Engineer: The target is a DUF4031 domain-containing protein from unclassified Gemmatimonadota.

Target sequence: MRFALNGGVWLHRHKIDDEPMVHLVSSDKEKLLALGRTLGFQARWLQYKPLKDPDTGIRVPAWHWDVLGEKLRLLEPT

Starting nanobody, numbered sequentially: DVQLVESGGGLVQPGGSLRLSCAASESSFSLFQMAWYRQGPGEQRELVAVILGPSFTDYADSVKGRFTISRDNAKNMVYLLMSNLRPEDTAVYYCNRDDAEPWGQGTQVTVSS

Structure prediction before any mutation:
């Protein structure tokens, strides 16, 4: 959380209906777009969702990629 | 499933360099994100570097320009090259993927004049 709030990119694993899902999250839109290009993502898929700073309670602009289904194989460390 | 074993720590003078290694058993999806953490005496464990995929890297402000995370996927290895070391870099260093159990034993880095 703190890393993403400060412009780092962080991978957070989820499950939706017992299916694996991944968020790639950052407050730095350009870093996230750069990573997305290396993975073959289209810029228009990027989702906006502010992150709450736990120290101040202030919401910071942030973005994420939703990665699920067949796209999960793109997250292999080739 | 994934076993992570840190090595390469030691005693070094300020301004010196060390390369830490993290050997991973594997799971290619679960290894997309790998990270180095450190914990000094009486301190909470903190994130110092992240690698996403083959070469996308990012760092905590305190180590930017001095530390380099890298990986060799053929060997299932992750590395942390530490340069221009300072006494405040003294800590046990751990690799992990999710900031979650299980943690390895870590490798001690001591920077002393």
């Amino acid at each position: 959380m703190r890393f993403a709030l400060n412009g780092g990119v962080w991978l957070h694993r989820h499950k939706i209906d017992d299916e694996p899902m991944v968020h790639l999250v950052s407050s730095d839109k350009e870093k996230l777009l750069a990573l997305g290009r290396t993975l073959g993502f289209q810029a228009r898929w990027l989702q906006y969702k502010p992150l709450k700073d736990p120290d101040t309670g202030i919401r910071v602009p942030a973005w994420h990629w939703d990665v699920l289904g067949e796209k999960l194989r793109l997250l292999e460390p080739t | 499933d994934v076993q992570l074993v840190e090595s390469g720590g030691g005693l070094v003078q300020p301004g010196g360099s060390l390369r830490l290694s993290c050997a991973a058993s594997e799971s290619s999806f679960s290894l997309f994100q790998m990270a180095w953490y450190r914990q000094g005496p009486g301190e909470q464990r903190e994130l110092v570097a992240v690698i996403l995929g083959p070469s996308f890297t990012d760092y905590a402000d305190s180590v930017k320009g001095r530390f380099t995370i890298s990986r060799d996927n053929a060997k299932n290895m992750v590395y942390l090259l530490m340069s221009n070391l300072r006494p405040e870099d003294t800590a046990v260093y751990y690799c992990n993927r999710d900031d979650a159990e299980p943690w390895g034993q870590g490798t001690q880095v001591t920077v002393s004049s």

Analyst: All structures and binding effects here are computed, not measured, and may be mistaken.

Engineer: What does Val50Asn do in the binder's CDR2?

Analyst: It is predicted to strengthen binding and becomes the running best. Valine rests against target Phe3 and Trp10. Asparagine keeps both contacts and adds a hydrogen bond to the target's Val9 backbone, which binder Asp58 now bonds to as well. The polar amide probably helps by anchoring that exposed backbone.

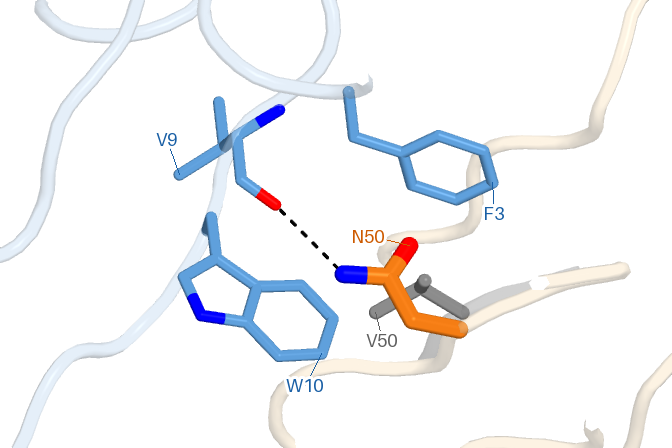
Val50Asn beside target Phe3, Val9 and Trp10, with the old side chain gray, the new one orange and the target blue. Throughout, dashed lines are the polar contacts of just the one model drawn; the text goes by what most predictions agree on, which may be fewer bonds.

Engineer: What about Leu52Ile with Asp99Glu in CDR3?

Analyst: Predicted binding strengthens, so both swaps carry forward. Isoleucine keeps leucine's contacts with target Val9 and Leu11 and also reaches Leu24. Aspartate has no lasting contact, while the longer glutamate lies against target Trp10. Either gain could be responsible.

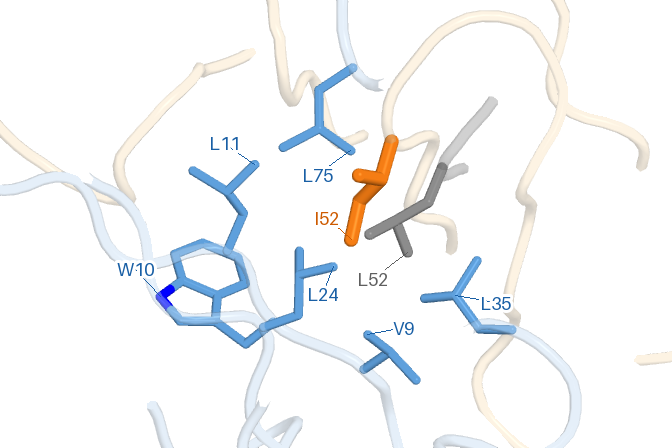
Leu52Ile with target Val9, Trp10, Leu11, Leu24, Leu35 and Leu75.

Engineer: And Phe32Arg in CDR1 with Gly53Leu in CDR2?

Analyst: The pair is predicted to weaken binding greatly. Phenylalanine covers target Leu11, Val22, Leu75 and Glu76. Arginine keeps only Leu75 of these and presses against target Arg13, where like charges may repel. Leucine, like glycine, only grazes the target, and binder Ile52 loses target Leu11 and Leu24.

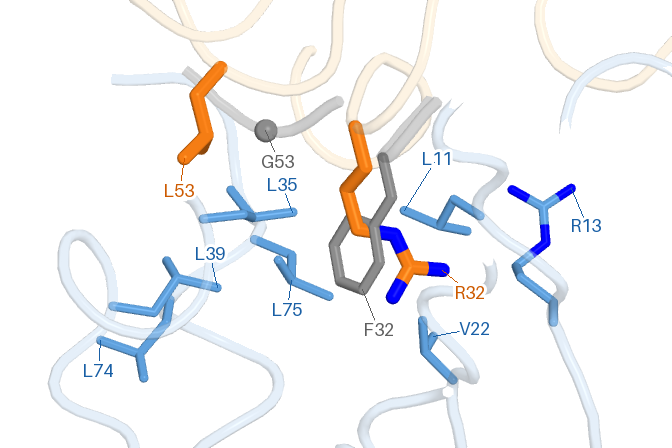
Phe32Arg and Gly53Leu among target Leu11, Arg13, Val22, Leu35, Leu39, Leu74 and Leu75.

Engineer: What does Gly53Leu do alone?

Analyst: It weakens predicted binding sharply. Glycine skims target Leu75, Glu76 and Pro77, whereas leucine finds no stable partner, and binder Asp98 loses its salt bridge to target Arg13. The loop may need glycine's small size or backbone flexibility to sit well.

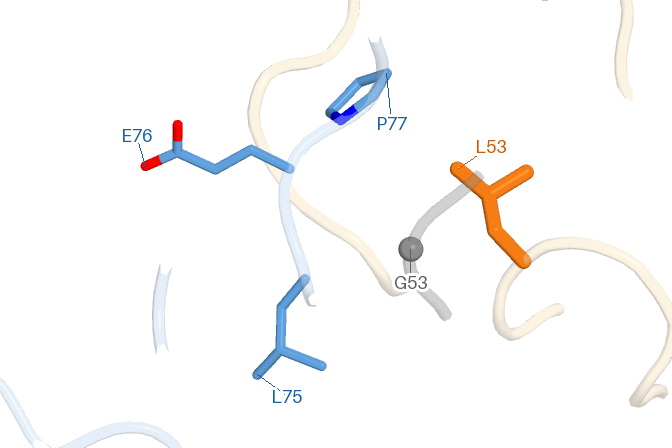
Gly53Leu near target Leu75, Glu76 and Pro77.

Engineer: How does Phe56Leu in CDR2 fare?

Analyst: Predicted binding is about the same, and the running best stands. Both side chains lie against target Val9, Lys31 and Leu35, suggesting that this patch needs a hydrophobic partner but not necessarily a ring.

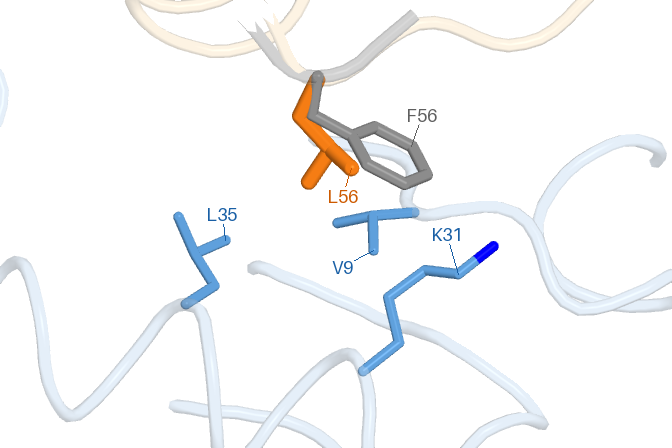
Phe56Leu with target Val9, Lys31 and Leu35, the old binder laid onto the new pose.

Engineer: And Asp58Glu, also in CDR2?

Analyst: A large weakening of binding is predicted. Glutamate retains aspartate's contact with target Phe3, hydrogen bond to the Val9 backbone and salt bridge to Lys31. However, its packing shifts from Lys31 to Gly8 and Val9, and binder Gln33 loses its bond to the target's Leu11 backbone. The extra carbon may nudge the interface out of alignment.

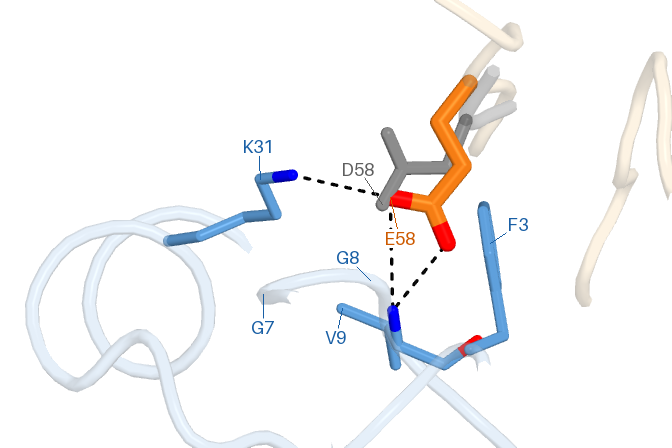
Asp58Glu with target Phe3, Gly7, Gly8, Val9 and Lys31.

Engineer: What happens with Phe32Lys and Ile52Gly?

Analyst: They are predicted to weaken binding severely, and no reliable pose emerges. The swaps remove two hydrophobic side chains that share target Leu11 and between them cover Val9, Val22, Leu24 and Leu75. Losing that cover is a plausible cause, though the new contacts are unknown.

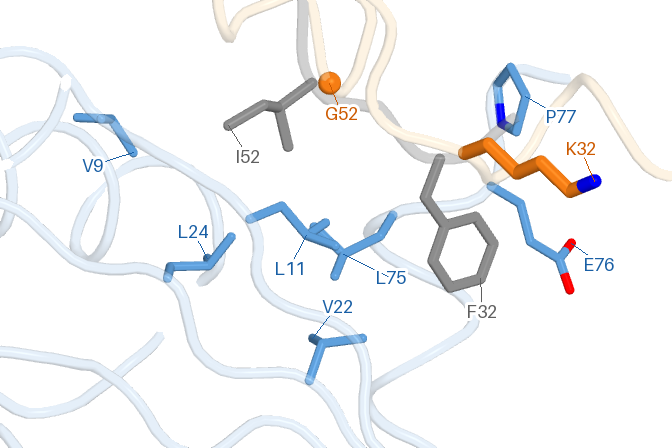
Phe32Lys and Ile52Gly, laid onto the earlier pose, near target Val9, Leu11, Val22, Leu24 and Leu75.

Engineer: Asn50Lys together with Asp58Trp?

Analyst: Modelled binding is far weaker, with the binder's placement uncertain. Both original residues hydrogen-bond to the target's Val9 backbone, and Asp58 pairs with target Lys31. The larger replacements give up that negative charge and probably disrupt both bonds.

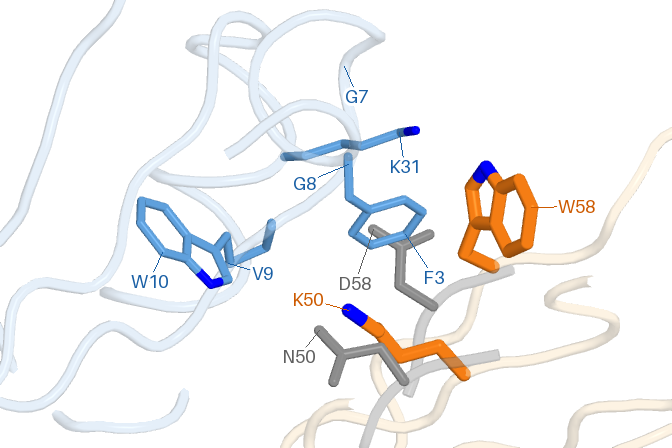
Asn50Lys and Asp58Trp near target Phe3, Gly7, Gly8, Val9, Trp10 and Lys31.

Engineer: What about Gln33Tyr in CDR1 with Ile52Leu?

Analyst: This variant is expected to weaken binding greatly, and its pose cannot be trusted. Glutamine lies against target Trp10 and Leu11 and bonds to the Leu11 backbone, which a bulky tyrosine may be unable to do. Isoleucine's contact with target Leu24 may also be lost.

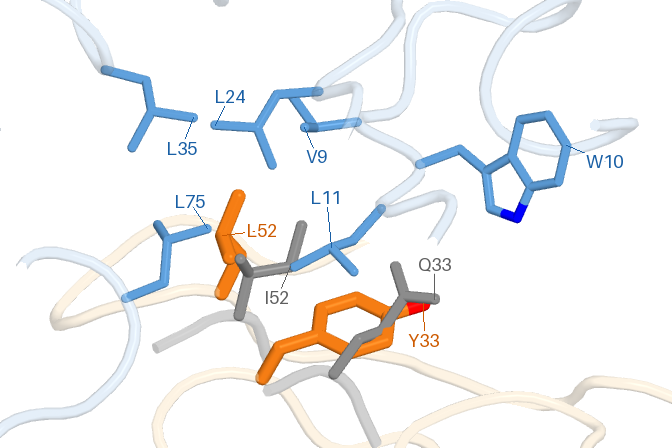
Gln33Tyr and Ile52Leu near target Val9, Trp10, Leu11, Leu24, Leu35 and Leu75.

Engineer: And Phe32Ser with Gly53Arg?

Analyst: Predicted binding becomes much weaker. Serine hydrogen-bonds to the target's Leu75 backbone but gives up phenylalanine's contacts with Leu11, Val22 and Glu76. Arginine reaches target Leu39 and bonds to the Leu74 backbone, while binder Ile52 loses target Leu24. The new bonds apparently cannot offset the lost packing or the bulk at 53.

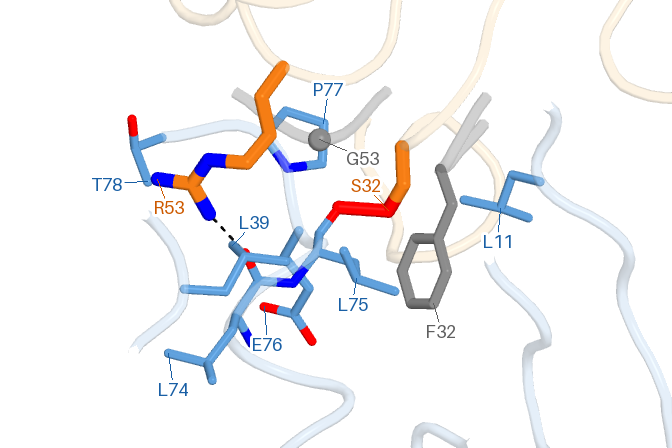
Phe32Ser and Gly53Arg with target Leu11, Leu39, Leu74, Leu75 and Glu76.

Engineer: How about Gly53Leu with Arg97Phe in CDR3?

Analyst: Together they are predicted to weaken binding markedly. Phenylalanine replaces a like-charge encounter with target Arg13 by packing against it, and leucine touches target Leu39, but binder Arg71 loses target Pro77. Gly53Leu is very costly alone, so it could mask any benefit at 97.

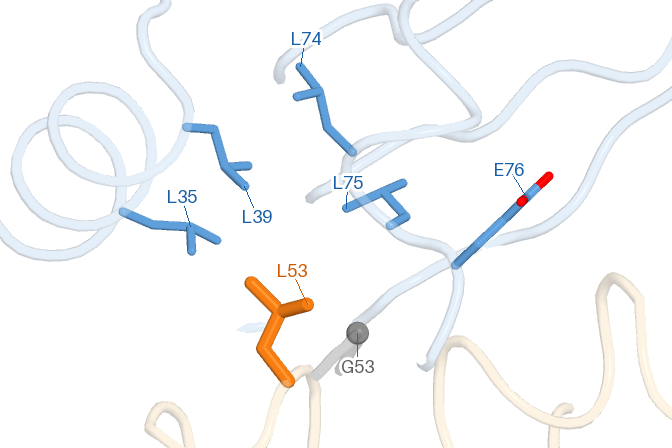
Gly53Leu with target Leu35, Leu39, Leu74, Leu75 and Glu76.

Engineer: What comes of Phe29Arg in CDR1 with Asn50Val?

Analyst: Predicted binding hardly changes, so neither is kept. Phenylalanine only brushes target Arg13, while arginine forms a salt bridge with target Glu76, albeit near the target's positive Arg73. Valine still touches target Phe3 but loses the Val9 backbone bond. A gain and a loss may cancel.

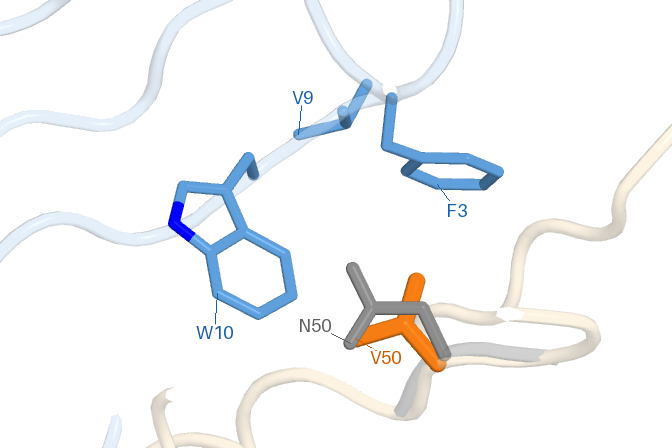
Asn50Val beside target Phe3, Val9 and Trp10.

Engineer: And Pro54Leu in CDR2?

Analyst: It is predicted to weaken binding. Both residues only skim the target around Glu76 and Pro77, and binder Asn73 loses target Thr78. Those contacts explain little; proline's rigidity may help shape the loop.

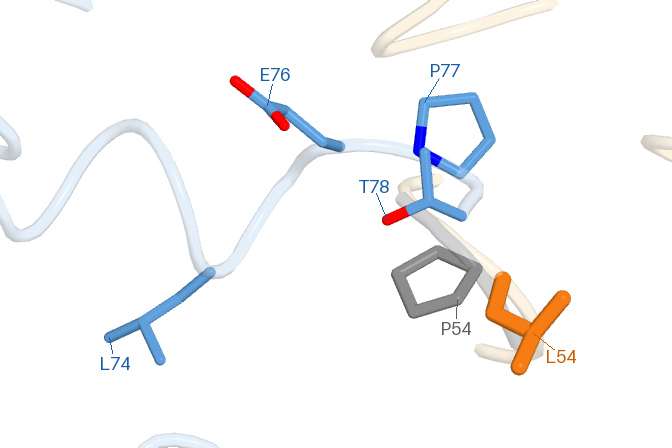
Pro54Leu near target Leu74, Glu76, Pro77 and Thr78.

Engineer: What if Asn50Val and Ile52Leu are combined?

Analyst: The prediction is much weaker binding. Valine drops the bond to the target's Val9 backbone, and leucine keeps Val9 but loses Leu11 and Leu24. Binder Glu99, though still present, leaves target Trp10. This supports the value of Asn50 and Ile52 together.

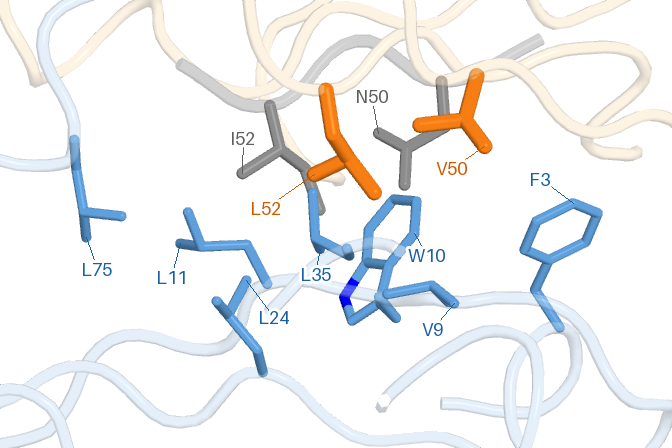
Asn50Val and Ile52Leu with target Phe3, Val9, Trp10, Leu11 and Leu24.

Engineer: What does Ser28Thr do in CDR1?

Analyst: It leaves predicted binding essentially level and is not kept. Serine rests on target Pro77 and threonine touches it more lightly, so this contact probably matters little.

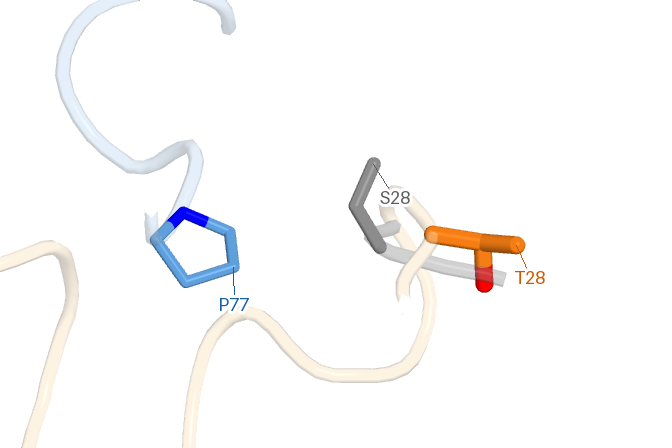
Ser28Thr beside target Pro77.

Engineer: And Phe29Ile?

Analyst: That swap weakens predicted binding. Phenylalanine's faint contact with target Arg13 disappears, and isoleucine gains nothing lasting. So small a change does not explain the result.

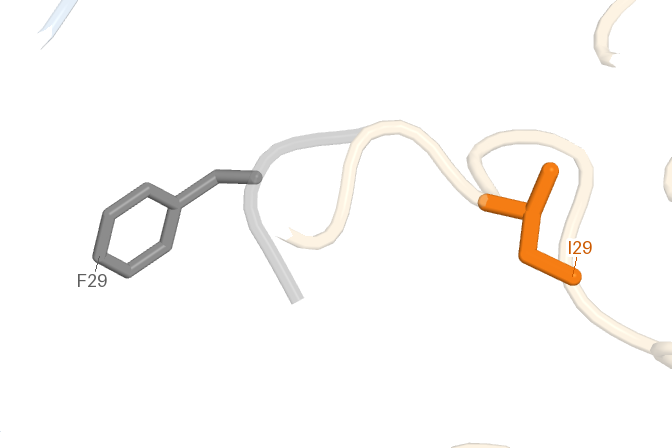
Phe29Ile, with the old binder laid onto the new pose and no target residue close enough to draw.

Engineer: How do Asp98Ser and Glu99Gly fare in CDR3?

Analyst: Binding is predicted to weaken. Aspartate's salt bridge to target Arg13 and glutamate's packing against target Trp10 both go, leaving two small residues that merely graze Trp10. Either loss could matter.

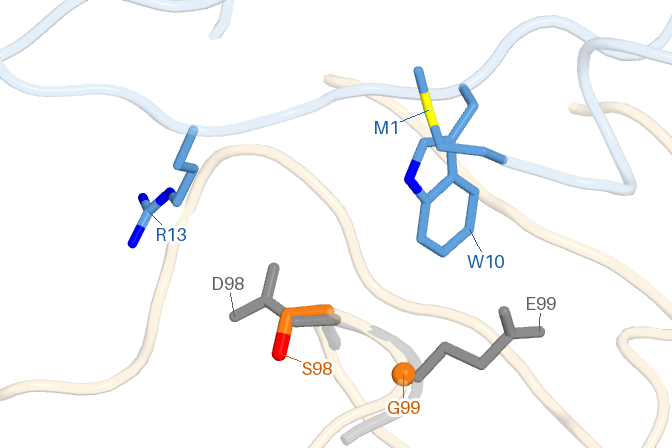
Asp98Ser and Glu99Gly near target Met1, Trp10 and Arg13.

Engineer: What about Phe29Ser with Phe32Asn?

Analyst: They are predicted to strengthen binding, making this the running best. Ser29 settles against target Glu76, where phenylalanine only brushed Arg13. Asn32 gives up target Val22 and Glu76, but keeps Leu11 and Leu75 and hydrogen-bonds to Arg13. A neutral amide may suit this border between hydrophobic and charged surface, though neither swap is isolated.

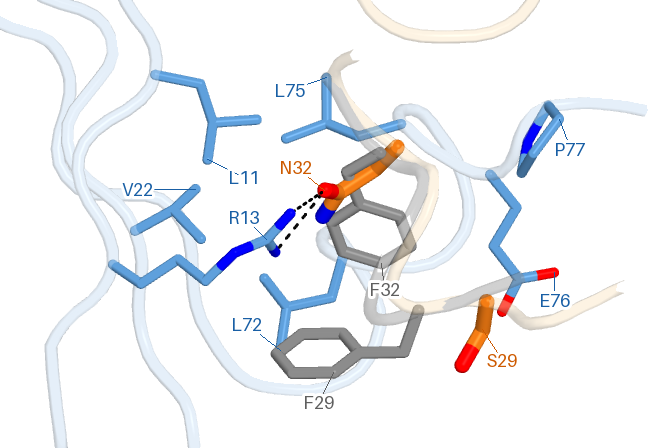
Phe29Ser and Phe32Asn with target Leu11, Arg13, Val22, Leu75 and Glu76.

Engineer: And Ser28Ile with Gly53Leu?

Analyst: Expected binding is weaker. Isoleucine loses serine's light touch on target Pro77. Leucine now packs against target Glu76 and Pro77, but binder Ser29 leaves Glu76 and binder Ser30 loses its backbone bond to target Arg13. Bulk at 53 may again disturb the fit.

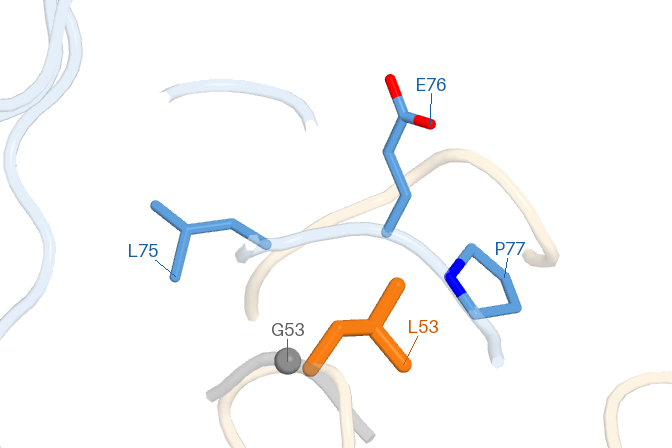
Gly53Leu beside target Leu75, Glu76 and Pro77.

Engineer: Which design is best overall?

Analyst: The one carrying Phe29Ser, Phe32Asn, Val50Asn, Leu52Ile and Asp99Glu. It is predicted to bind far more strongly than the start, with a confidently modelled interface.

Final sequence: DVQLVESGGGLVQPGGSLRLSCAASESSSSLNQMAWYRQGPGEQRELVANIIGPSFTDYADSVKGRFTISRDNAKNMVYLLMSNLRPEDTAVYYCNRDEAEPWGQGTQVTVSS

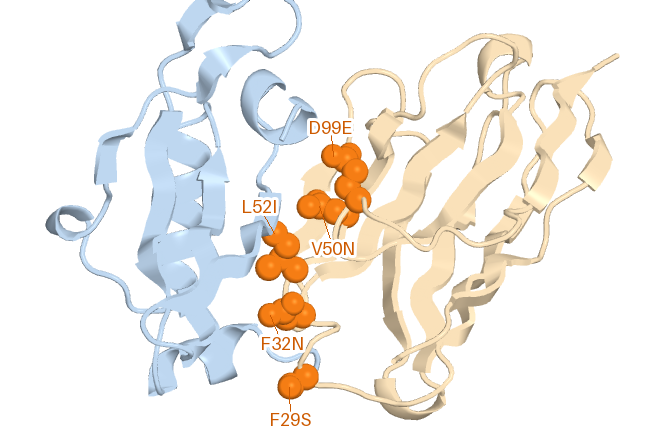
The final complex, with the target pale blue, the binder pale orange and side chains that differ from the start as orange spheres.

Engineer: So what does this target want from a binder?

Analyst: The predictions favor hydrophobic packing framed by well-placed hydrogen bonds. Binder Ile52 covers target Val9, Leu11 and Leu24, while phenylalanine or leucine at 56 covers Val9, Lys31 and Leu35. Binder Asn50 and Asp58 bond to the target's Val9 backbone, and Gln33 to that of Leu11. Short acids at 58 and 98 pair with target Lys31 and Arg13, and Glu99 reaches target Trp10. In CDR1, Asn32 is favored in combination with Ser29.

They also favor keeping Gly53 and Pro54, and avoiding bulk at 53 or a longer acid at 58. Positive charge at 32 and large replacements at 33 or 50 look risky too, although those appear only alongside other swaps.